Mutating a minibinder against Jannaschia aquimarina CqsS

The target is the CqsS protein from Jannaschia aquimarina, possibly just one domain of it.

Target sequence: MNYPSETNAAGKEPLQTDQKVQVVVAEDDASSRFILCRMLGRLGCEVVRALDGEHSVRMARMFDAPIVFMDLNMPGTDGYEAVRIIRSEPALAKLRVVAVTGDVSEKAVRSCAEAGFDALLPKPVRIEDLEAELALARH

Starting binder, 90 residues: QKFKSPKAQKFLEKLSKLRKPISKRVNPDGSVKIDDDYSEKEFNAIEKEVVEDIWDVIEKDRDYLLDFIEEHPELKLIFRRAYFKAKKKQ

Folding the sequences together gives this model.
């Protein structure tokens, strides 16, 4: 049920969506995925699961999700390779891609920036960090 | 290859059927009648099968599935709806 707290200036906008923000999560570990999904759910998000990095891009397009949270060491394709592919496609320029990793060394941070990640979140992920990234992706 | 998995092909046929009751309900003047008792029962049965199979098809035939939906964008919203119904049953 929509709450009309934000009224369009025209008053008859043909597309009115009050659906939760849809967020893609690419994490193959079930426990880690569950925790991340619970935090994003508390922030009002609807989480879309992706099987790997390449799948996450296609799921983001399928669901019009503005952001992907990607674990860097997924089976099949690592996250660095996936984000390099994403950044080679101009149509995906607005997709925010956030790395989630236990490796926050200066080398890992540099590698994430060079590959084209928009941000890196250390494990264990904090709900405050997720909220900040969501705010950045909404624009 | 056009044919990959019989399960994925059947899934996409069922997914495609979830739009048919609406299109059959276009009045001669072009307006749309959406509410249909015949369509509701059959729609719900087909939708239940789609919801039950969606994750297995995503896991085993993801490229075929997504290529098909990208080529048939009218199925995109139907797929999203089925996905979240399946997620809620988890």
């Amino acid at each position: 049920m929509n709450y009309p707290s934000e009224t369009n200036a025209a008053g008859k906008e043909p597309l009115q969506t009050d659906q939760k923000v849809q967020v893609v999560v690419a994490e193959d570990d079930a426990s880690s995925r569950f925790i991340l999904c619970r935090m994003l759910g508390r922030l009002g998000c609807e989480v879309v699961r992706a099987l790997d990095g390449e799948h996450s891009v296609r799921m983001a397009r399928m669901f019009d999700a503005p952001i992907v949270f990607m674990d860097l060491n997924m089976p099949g394709t690592d996250g660095y390779e996936a984000v390099r592919i994403i950044r080679s496609e101009p149509a995906l320029a607005k997709l925010r891609v956030v790395a989630v990793t236990g490796d926050v060394s200066e080398k890992a941070v540099r590698s994430c920036a060079e590959a084209g990640f928009d941000a890196l979140l250390p494990k264990p992920v904090r709900i405050e960090d997720l909220e900040a990234e969501l705010a950045l992706a909404r624009h | 290859q056009k044919f990959k998995s019989p399960k994925a092909q059947k899934f996409l046929e069922k997914l495609s059927k979830l739009r048919k009751p609406i299109s059959k309900r276009v009045n001669p003047d072009g307006s749309v009648k959406i509410d249909d008792d015949y369509s509701e029962k059959e729609f719900n049965a087909i939708e239940k099968e789609v919801v039950e199979d969606i994750w297995d098809v995503i896991e085993k035939d993801r490229d075929y599935l997504l290529d098909f939906i990208e080529e048939h964008p009218e199925l995109k919203l139907i797929f999203r709806r089925a996905y979240f119904k399946a997620k809620k049953k988890q």

Every structure and outcome here is computed, and none comes from a measurement.

1. The first mutant combines Phe84 to Leu and Lys87 to Met in the binder's third helix. Phe84 rests against target Gln22, Glu46, Val48 and Phe63, and Lys87 against Val47. After these mutations, the binder is predicted to gain affinity over the starting design. Leu84 keeps its neighbours except Val48, while Met87 only grazes Val47. The contacts don't explain the gain, and neither mutation can be credited alone. This becomes the current lead.

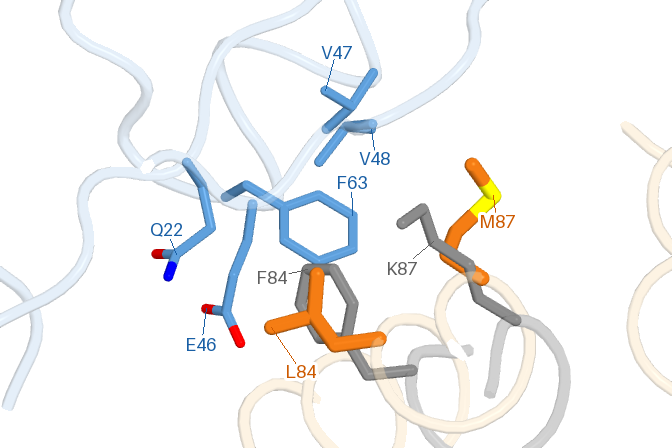
Phe84 to Leu and Lys87 to Met beside target Gln22, Glu46, Val47, Val48 and Phe63, with old side chains gray, new ones orange and target residues blue. Dashes in these pictures mark polar contacts in a single prediction; the text follows the consensus of the predictions, so the two can differ.

2. Leu84 to Trp changes the residue lying against target Gln22, Glu46 and Phe63. The resulting complex is likely no different in strength from the current lead's. Trp also reaches target Val47 and Val48, so there seems to be room for bulk but little reward for it. Leu stays.

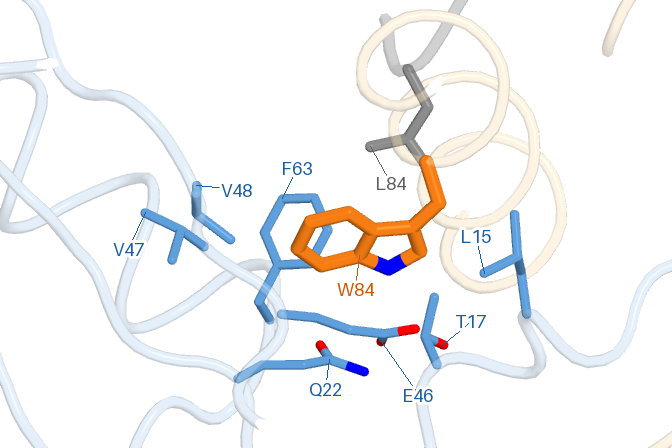
Leu84 to Trp near target Gln22, Glu46, Val47, Val48 and Phe63.

3. Phe79 to Asn replaces a third-helix ring nestled against target Met62 and Phe63. When it is introduced, the predicted complex is far weaker, and the binder cannot be placed reliably. A small polar amide is probably a poor partner for these greasy side chains. Phe stays.

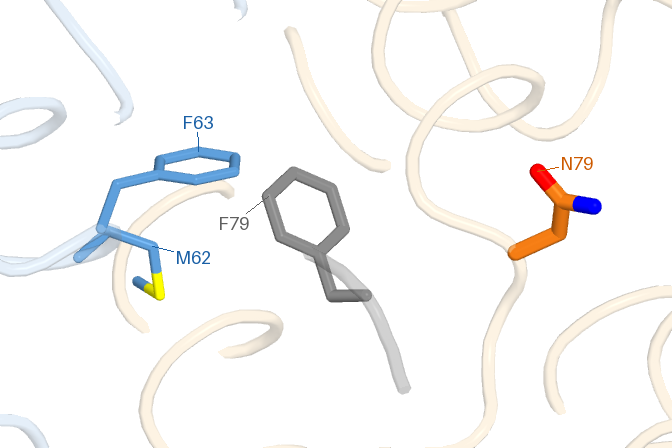
Phe79 to Asn, overlaid on the earlier pose, with target Met62 and Phe63.

4. Asp35 to Val comes with Glu59 to Ser. Binder Asp35 is in a loop with no lasting target contact, while Glu59, in the second helix, forms a salt bridge with target Arg49. Put simply, the pair is expected to leave the binder sticking about as before. Neither new residue engages the target steadily, and binder Phe79 slips off target Phe63. The Arg49 bridge looks dispensable, but neither mutation is kept.

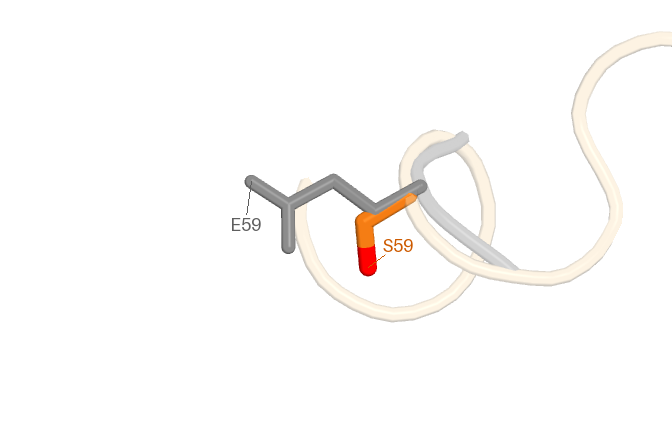
Glu59 to Ser, with the old binder overlaid on the new pose and no target residue near enough to draw.

5. Tyr83 to Ser alters a third-helix residue that lies on target Val48, Met59 and Phe63 and hydrogen bonds to the Arg49 backbone. Checked in silico, it looks like a major downgrade, with no dependable binding pose. Ser has a hydroxyl too, but presumably can neither cover the hydrophobic patch nor reach that backbone. Tyr stays.

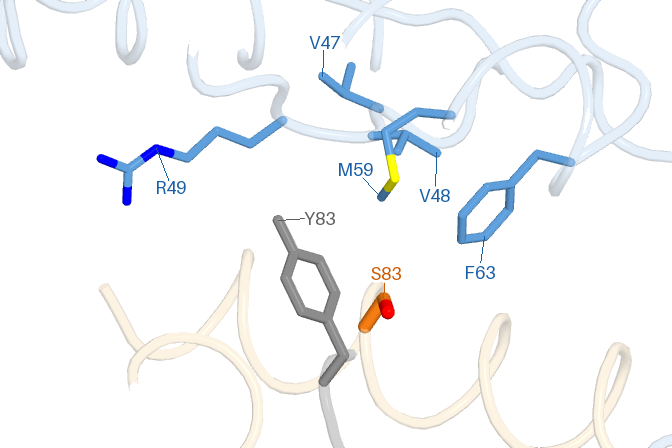
Tyr83 to Ser with target Val47, Val48, Arg49, Met59 and Phe63.

6. Ile58 to Asp affects a second-helix residue that only brushes target Leu51 and His55. By the model's reckoning, this mutant is a much weaker binder than the current lead, and its placement is uncertain. Such light contacts don't explain so large a loss. Perhaps Ile58 supports the binder's own fold, or a charge here is costly to bury. Ile stays.

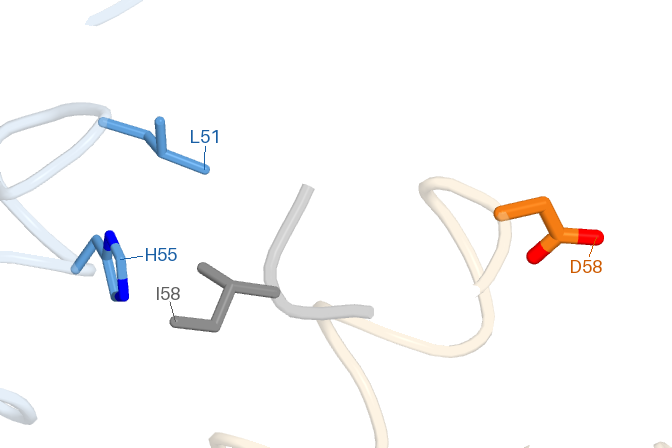
Ile58 to Asp, overlaid on the earlier pose, with target Leu51 and His55.

7. Arg80 to Val swaps a third-helix residue that leans on target Phe63 and pairs with Asp64. After this mutation, the binder is predicted to lose a great deal of affinity. Val still meets Phe63, but the salt bridge is gone and binder Leu84 leaves target Gln22. Hydrophobic contact alone apparently cannot replace Arg's charge and reach, so Arg stays.

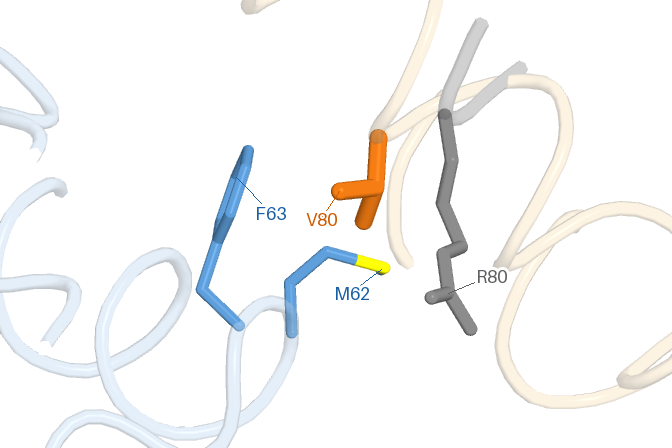
Arg80 to Val with target Met62 and Phe63, the old binder overlaid on the new pose.

8. Asp67 to Glu lengthens a second-helix acid that forms a salt bridge with target Arg58. The complex is likely far looser than with the current lead, and no trustworthy pose emerges. The charge is unchanged, so the extra methylene may misplace the carboxylate, though no contacts confirm this. Asp stays.

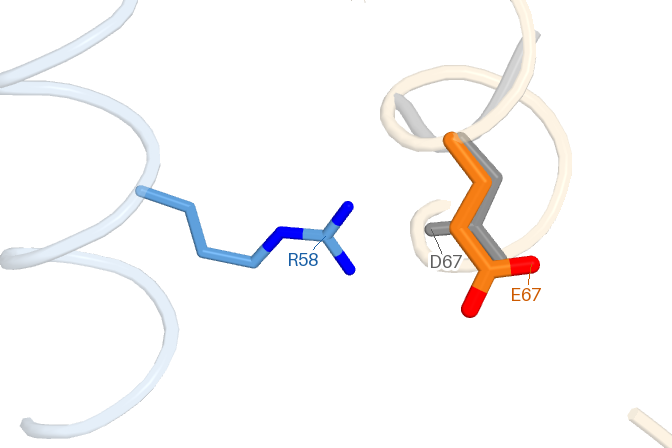
Asp67 to Glu, overlaid on the earlier pose, with target Arg58.

9. Arg62 to Gln changes a second-helix residue that bridges to target Asp52 and rests on His55. When it is introduced, the modelled complex is about as tight as before. Gln keeps the His55 contact and adds a hydrogen bond to it, which may offset the lost salt bridge. Binder Asp63 also ends up near the like-charged target Glu54. Arg is retained.

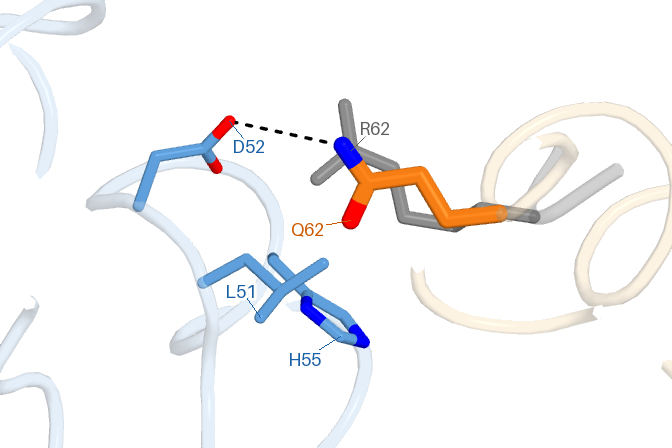
Arg62 to Gln with target Leu51, Asp52 and His55.

10. Glu59 to Pro is paired with Tyr83 to Val. Binder Glu59 bridges to target Arg49, and Tyr83 spans Val48, Met59, Phe63 and the Arg49 backbone. Put simply, the mutations are predicted to make the binder stick far less tightly, with no well-defined pose. Pro could disrupt the second helix, and Val lacks Tyr's ring and hydroxyl. Either might be responsible, and both are dropped.

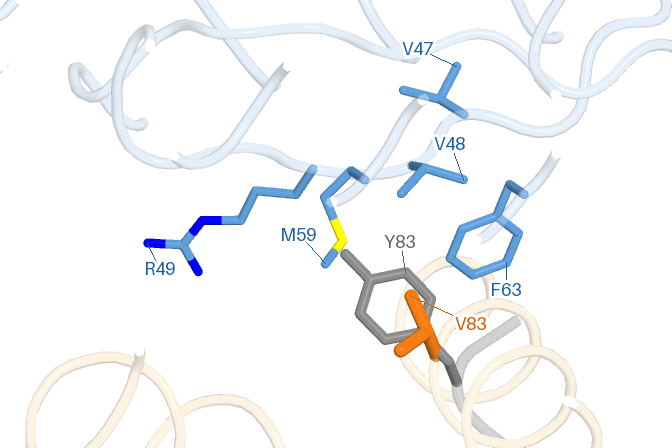
Tyr83 to Val with target Val47, Val48, Arg49, Met59 and Phe63.

11. Trp55 to Leu replaces a second-helix ring lying against target Arg49. Checked in silico, it looks like an upgrade. Leu makes no persistent target contact, so the contacts offer no explanation. It may simply suit the helix better or let nearby residues settle. This mutant becomes the current lead.

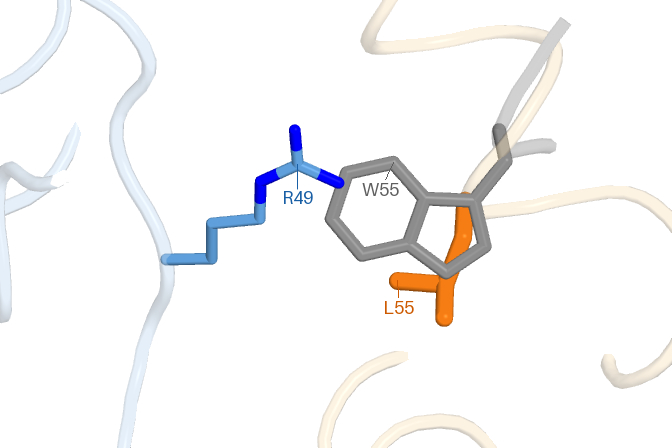
Trp55 to Leu with target Arg49.

12. Tyr83 to Gln comes with Lys88 to Ala. Binder Tyr83 covers target Val48, Met59 and Phe63 and bonds to the Arg49 backbone, while Lys88 pairs with target Glu46 but sits near the like-charged Lys20. By the model's reckoning, this mutant is a far weaker binder, and it cannot be positioned with confidence. Losing Tyr83 is the likelier cause given the Ser mutant, though Ala88 is not tested alone. Neither is kept.

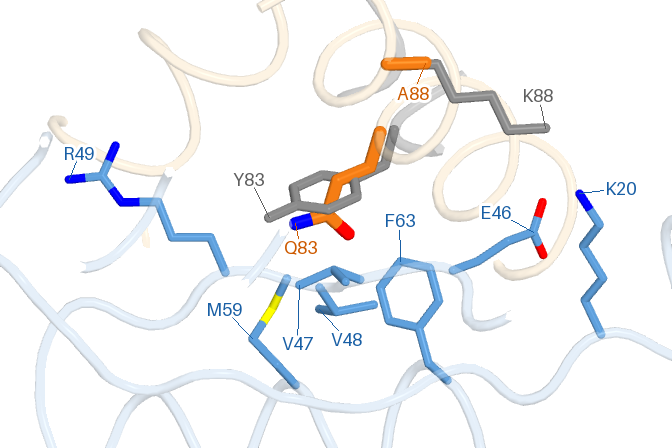
Tyr83 to Gln and Lys88 to Ala, overlaid on the earlier pose, with target Lys20, Glu46, Val48, Arg49, Met59 and Phe63.

13. Phe79 to Leu puts an aliphatic side chain where the ring meets target Met62 and Phe63. After this mutation, the binder is expected to show a large loss in affinity. Leu holds Met62 but misses Phe63. Elsewhere, binder Glu59 bridges to target Arg49, and binder Lys88 moves away from target Lys20. Being hydrophobic is apparently not enough here, and ring-to-ring contact may matter. Phe stays.

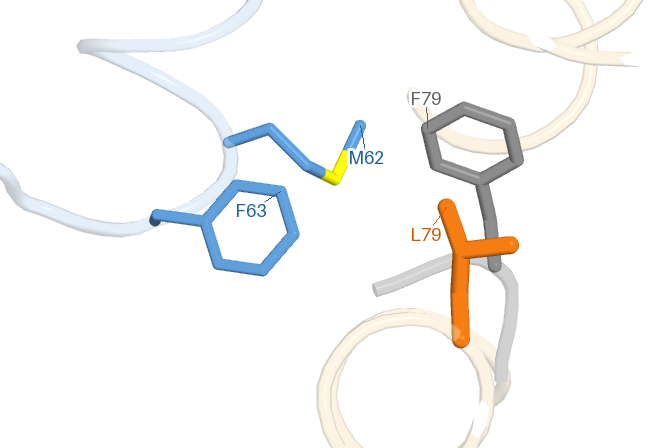
Phe79 to Leu with target Met62 and Phe63.

14. Leu66 to Thr changes a second-helix residue tucked against target Arg58 and Met59. The complex is likely looser than with the current lead. Thr touches Arg58 and Met62 but not Met59, and binder Glu70 loses its bridge to target Arg58, although binder Arg80 gains a hydrogen bond to the target's Met62 backbone. A shorter, beta-branched side chain probably fills this spot less well. Leu stays.

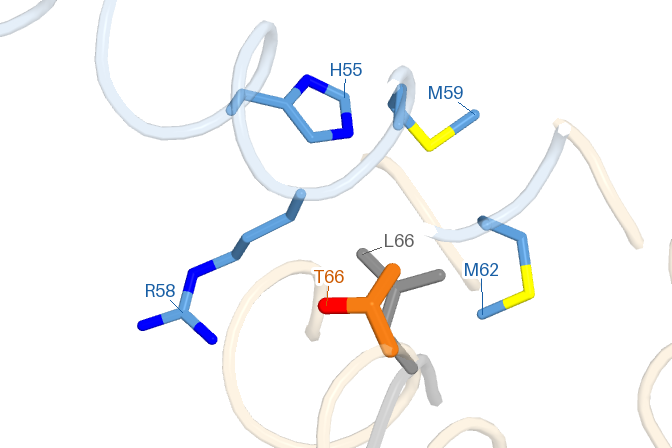
Leu66 to Thr with target His55, Arg58, Met59 and Met62.

15. Asp63 to Gln is combined with Glu70 to Lys. Both second-helix acids form salt bridges with target Arg58, and Asp63 also lies near target Glu54. When the mutations are introduced, the predicted complex is much weaker and its arrangement uncertain. Removing both acids while putting a positive charge near Arg58 is a plausible cause, but the effects can't be separated. Both are discarded.

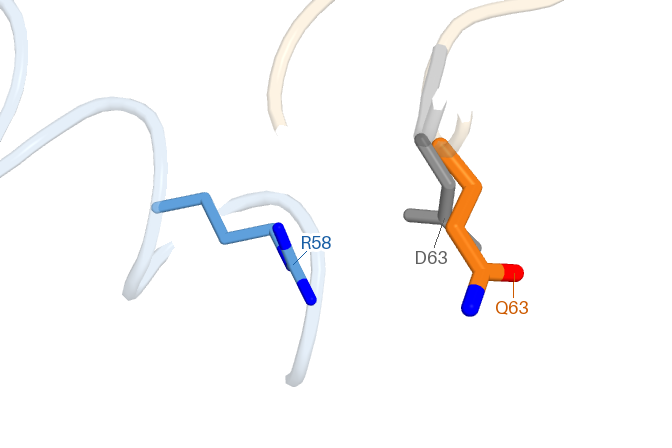
Asp63 to Gln with target Arg58.

16. Leu66 to Val comes with Arg80 to Lys. Binder Leu66 contacts target Arg58 and Met59, while Arg80 hydrogen bonds to Gln22, leans on Phe63 and pairs with Asp64. Put simply, this mutant is predicted to stick far less tightly. Val retains only Arg58, and Lys lies against Met62 and Phe63 without either polar link. Both losses echo earlier mutants at these positions, so both may contribute. Neither is kept.

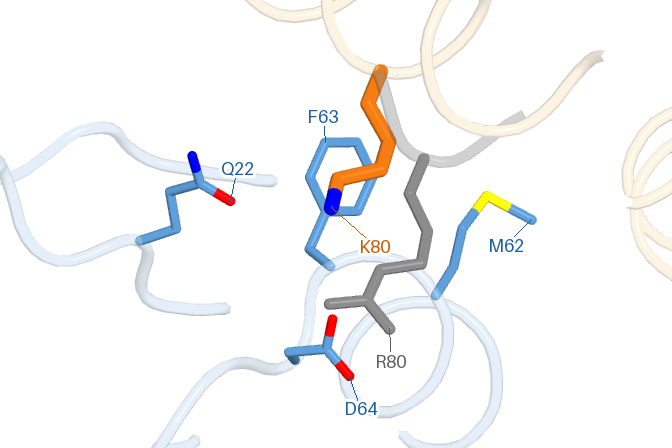
Arg80 to Lys with target Gln22, Met62, Phe63 and Asp64.

17. Phe79 to Ala removes the ring that sits against target Met62 and Phe63. Checked in silico, it looks like a downgrade, though a milder one than Asn or Leu. Ala hardly reaches Met62, while binder Arg80 now lies against that target residue and hydrogen bonds to its backbone. This may partly compensate, and side-chain size alone clearly doesn't order the results. Phe stays.

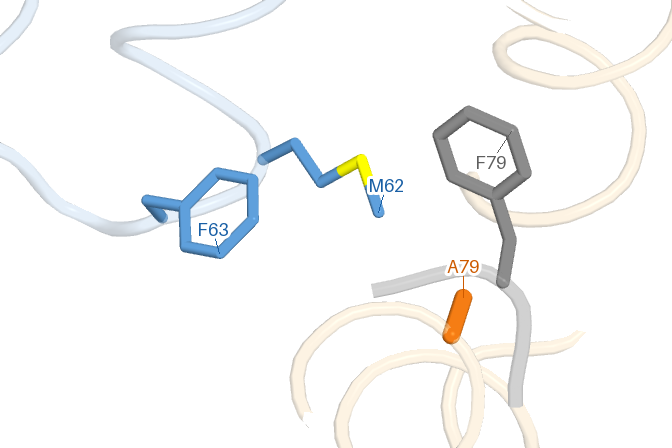
Phe79 to Ala with target Met62 and Phe63.

18. Asp63 to Tyr replaces the acid that bridges to target Arg58 while sitting close to Glu54. By the model's reckoning, this mutant is a stronger binder than the current lead. Tyr lies across target Glu54, His55 and Arg58, with hydrogen bonds to Asp52 and the His55 backbone. Binder Arg62 also picks up target Leu51, and binder Arg80 picks up Met62. Broader contact and relief of the Glu54 repulsion probably outweigh the lost bridge, especially as binder Asp67 and Glu70 still pair with Arg58. The mutation is kept.

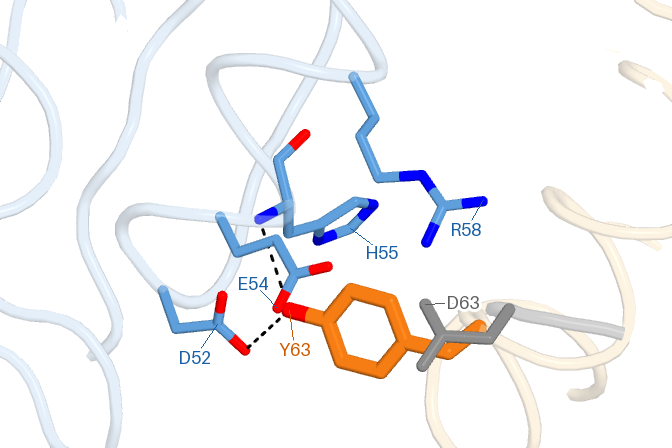
Asp63 to Tyr with target Asp52, Glu54, His55 and Arg58.

That mutant is the best overall, carrying Trp55 to Leu, Asp63 to Tyr, Phe84 to Leu and Lys87 to Met. It is predicted to bind far better than the starting design, with a confidently modelled interface.

Final binder: QKFKSPKAQKFLEKLSKLRKPISKRVNPDGSVKIDDDYSEKEFNAIEKEVVEDILDVIEKDRYYLLDFIEEHPELKLIFRRAYLKAMKKQ

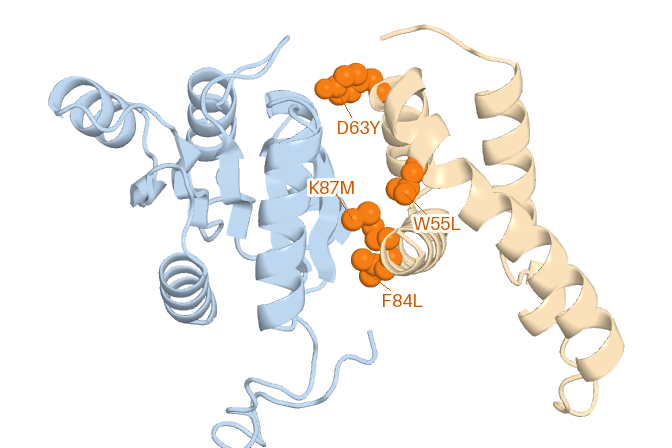
The whole final complex, with the target pale blue, the binder pale orange and side chains that differ from the start as orange spheres.

For this target, the predictions favor hydrophobic coverage of Val48, Met59, Met62 and Phe63, bordered by well-placed charges. On the binder, that means Phe79 against the methionines and Phe63, Tyr83 with both its ring and its hydrogen bond to the Arg49 backbone, and Leu66 beside Arg58. Binder Arg80 is favored for reaching target Asp64, and Asp67 and Glu70 for pairing with target Arg58. At binder position 63, Tyr is preferred to an acid next to target Glu54.

The edges appear more forgiving. Binder position 84 takes Leu or Trp, 62 takes Arg or Gln, 59 can apparently give up its salt bridge, and 55 does better with Leu than Trp. Met87 is supported only together with Leu84.

The predictions argue against shrinking binder Phe79, Tyr83 or Leu66, replacing Arg80, putting an acid at Ile58, or stripping negative charge from around target Arg58 wholesale. Even conservative-looking swaps, such as Asp67 to Glu and Phe79 to Leu, carry a large predicted cost.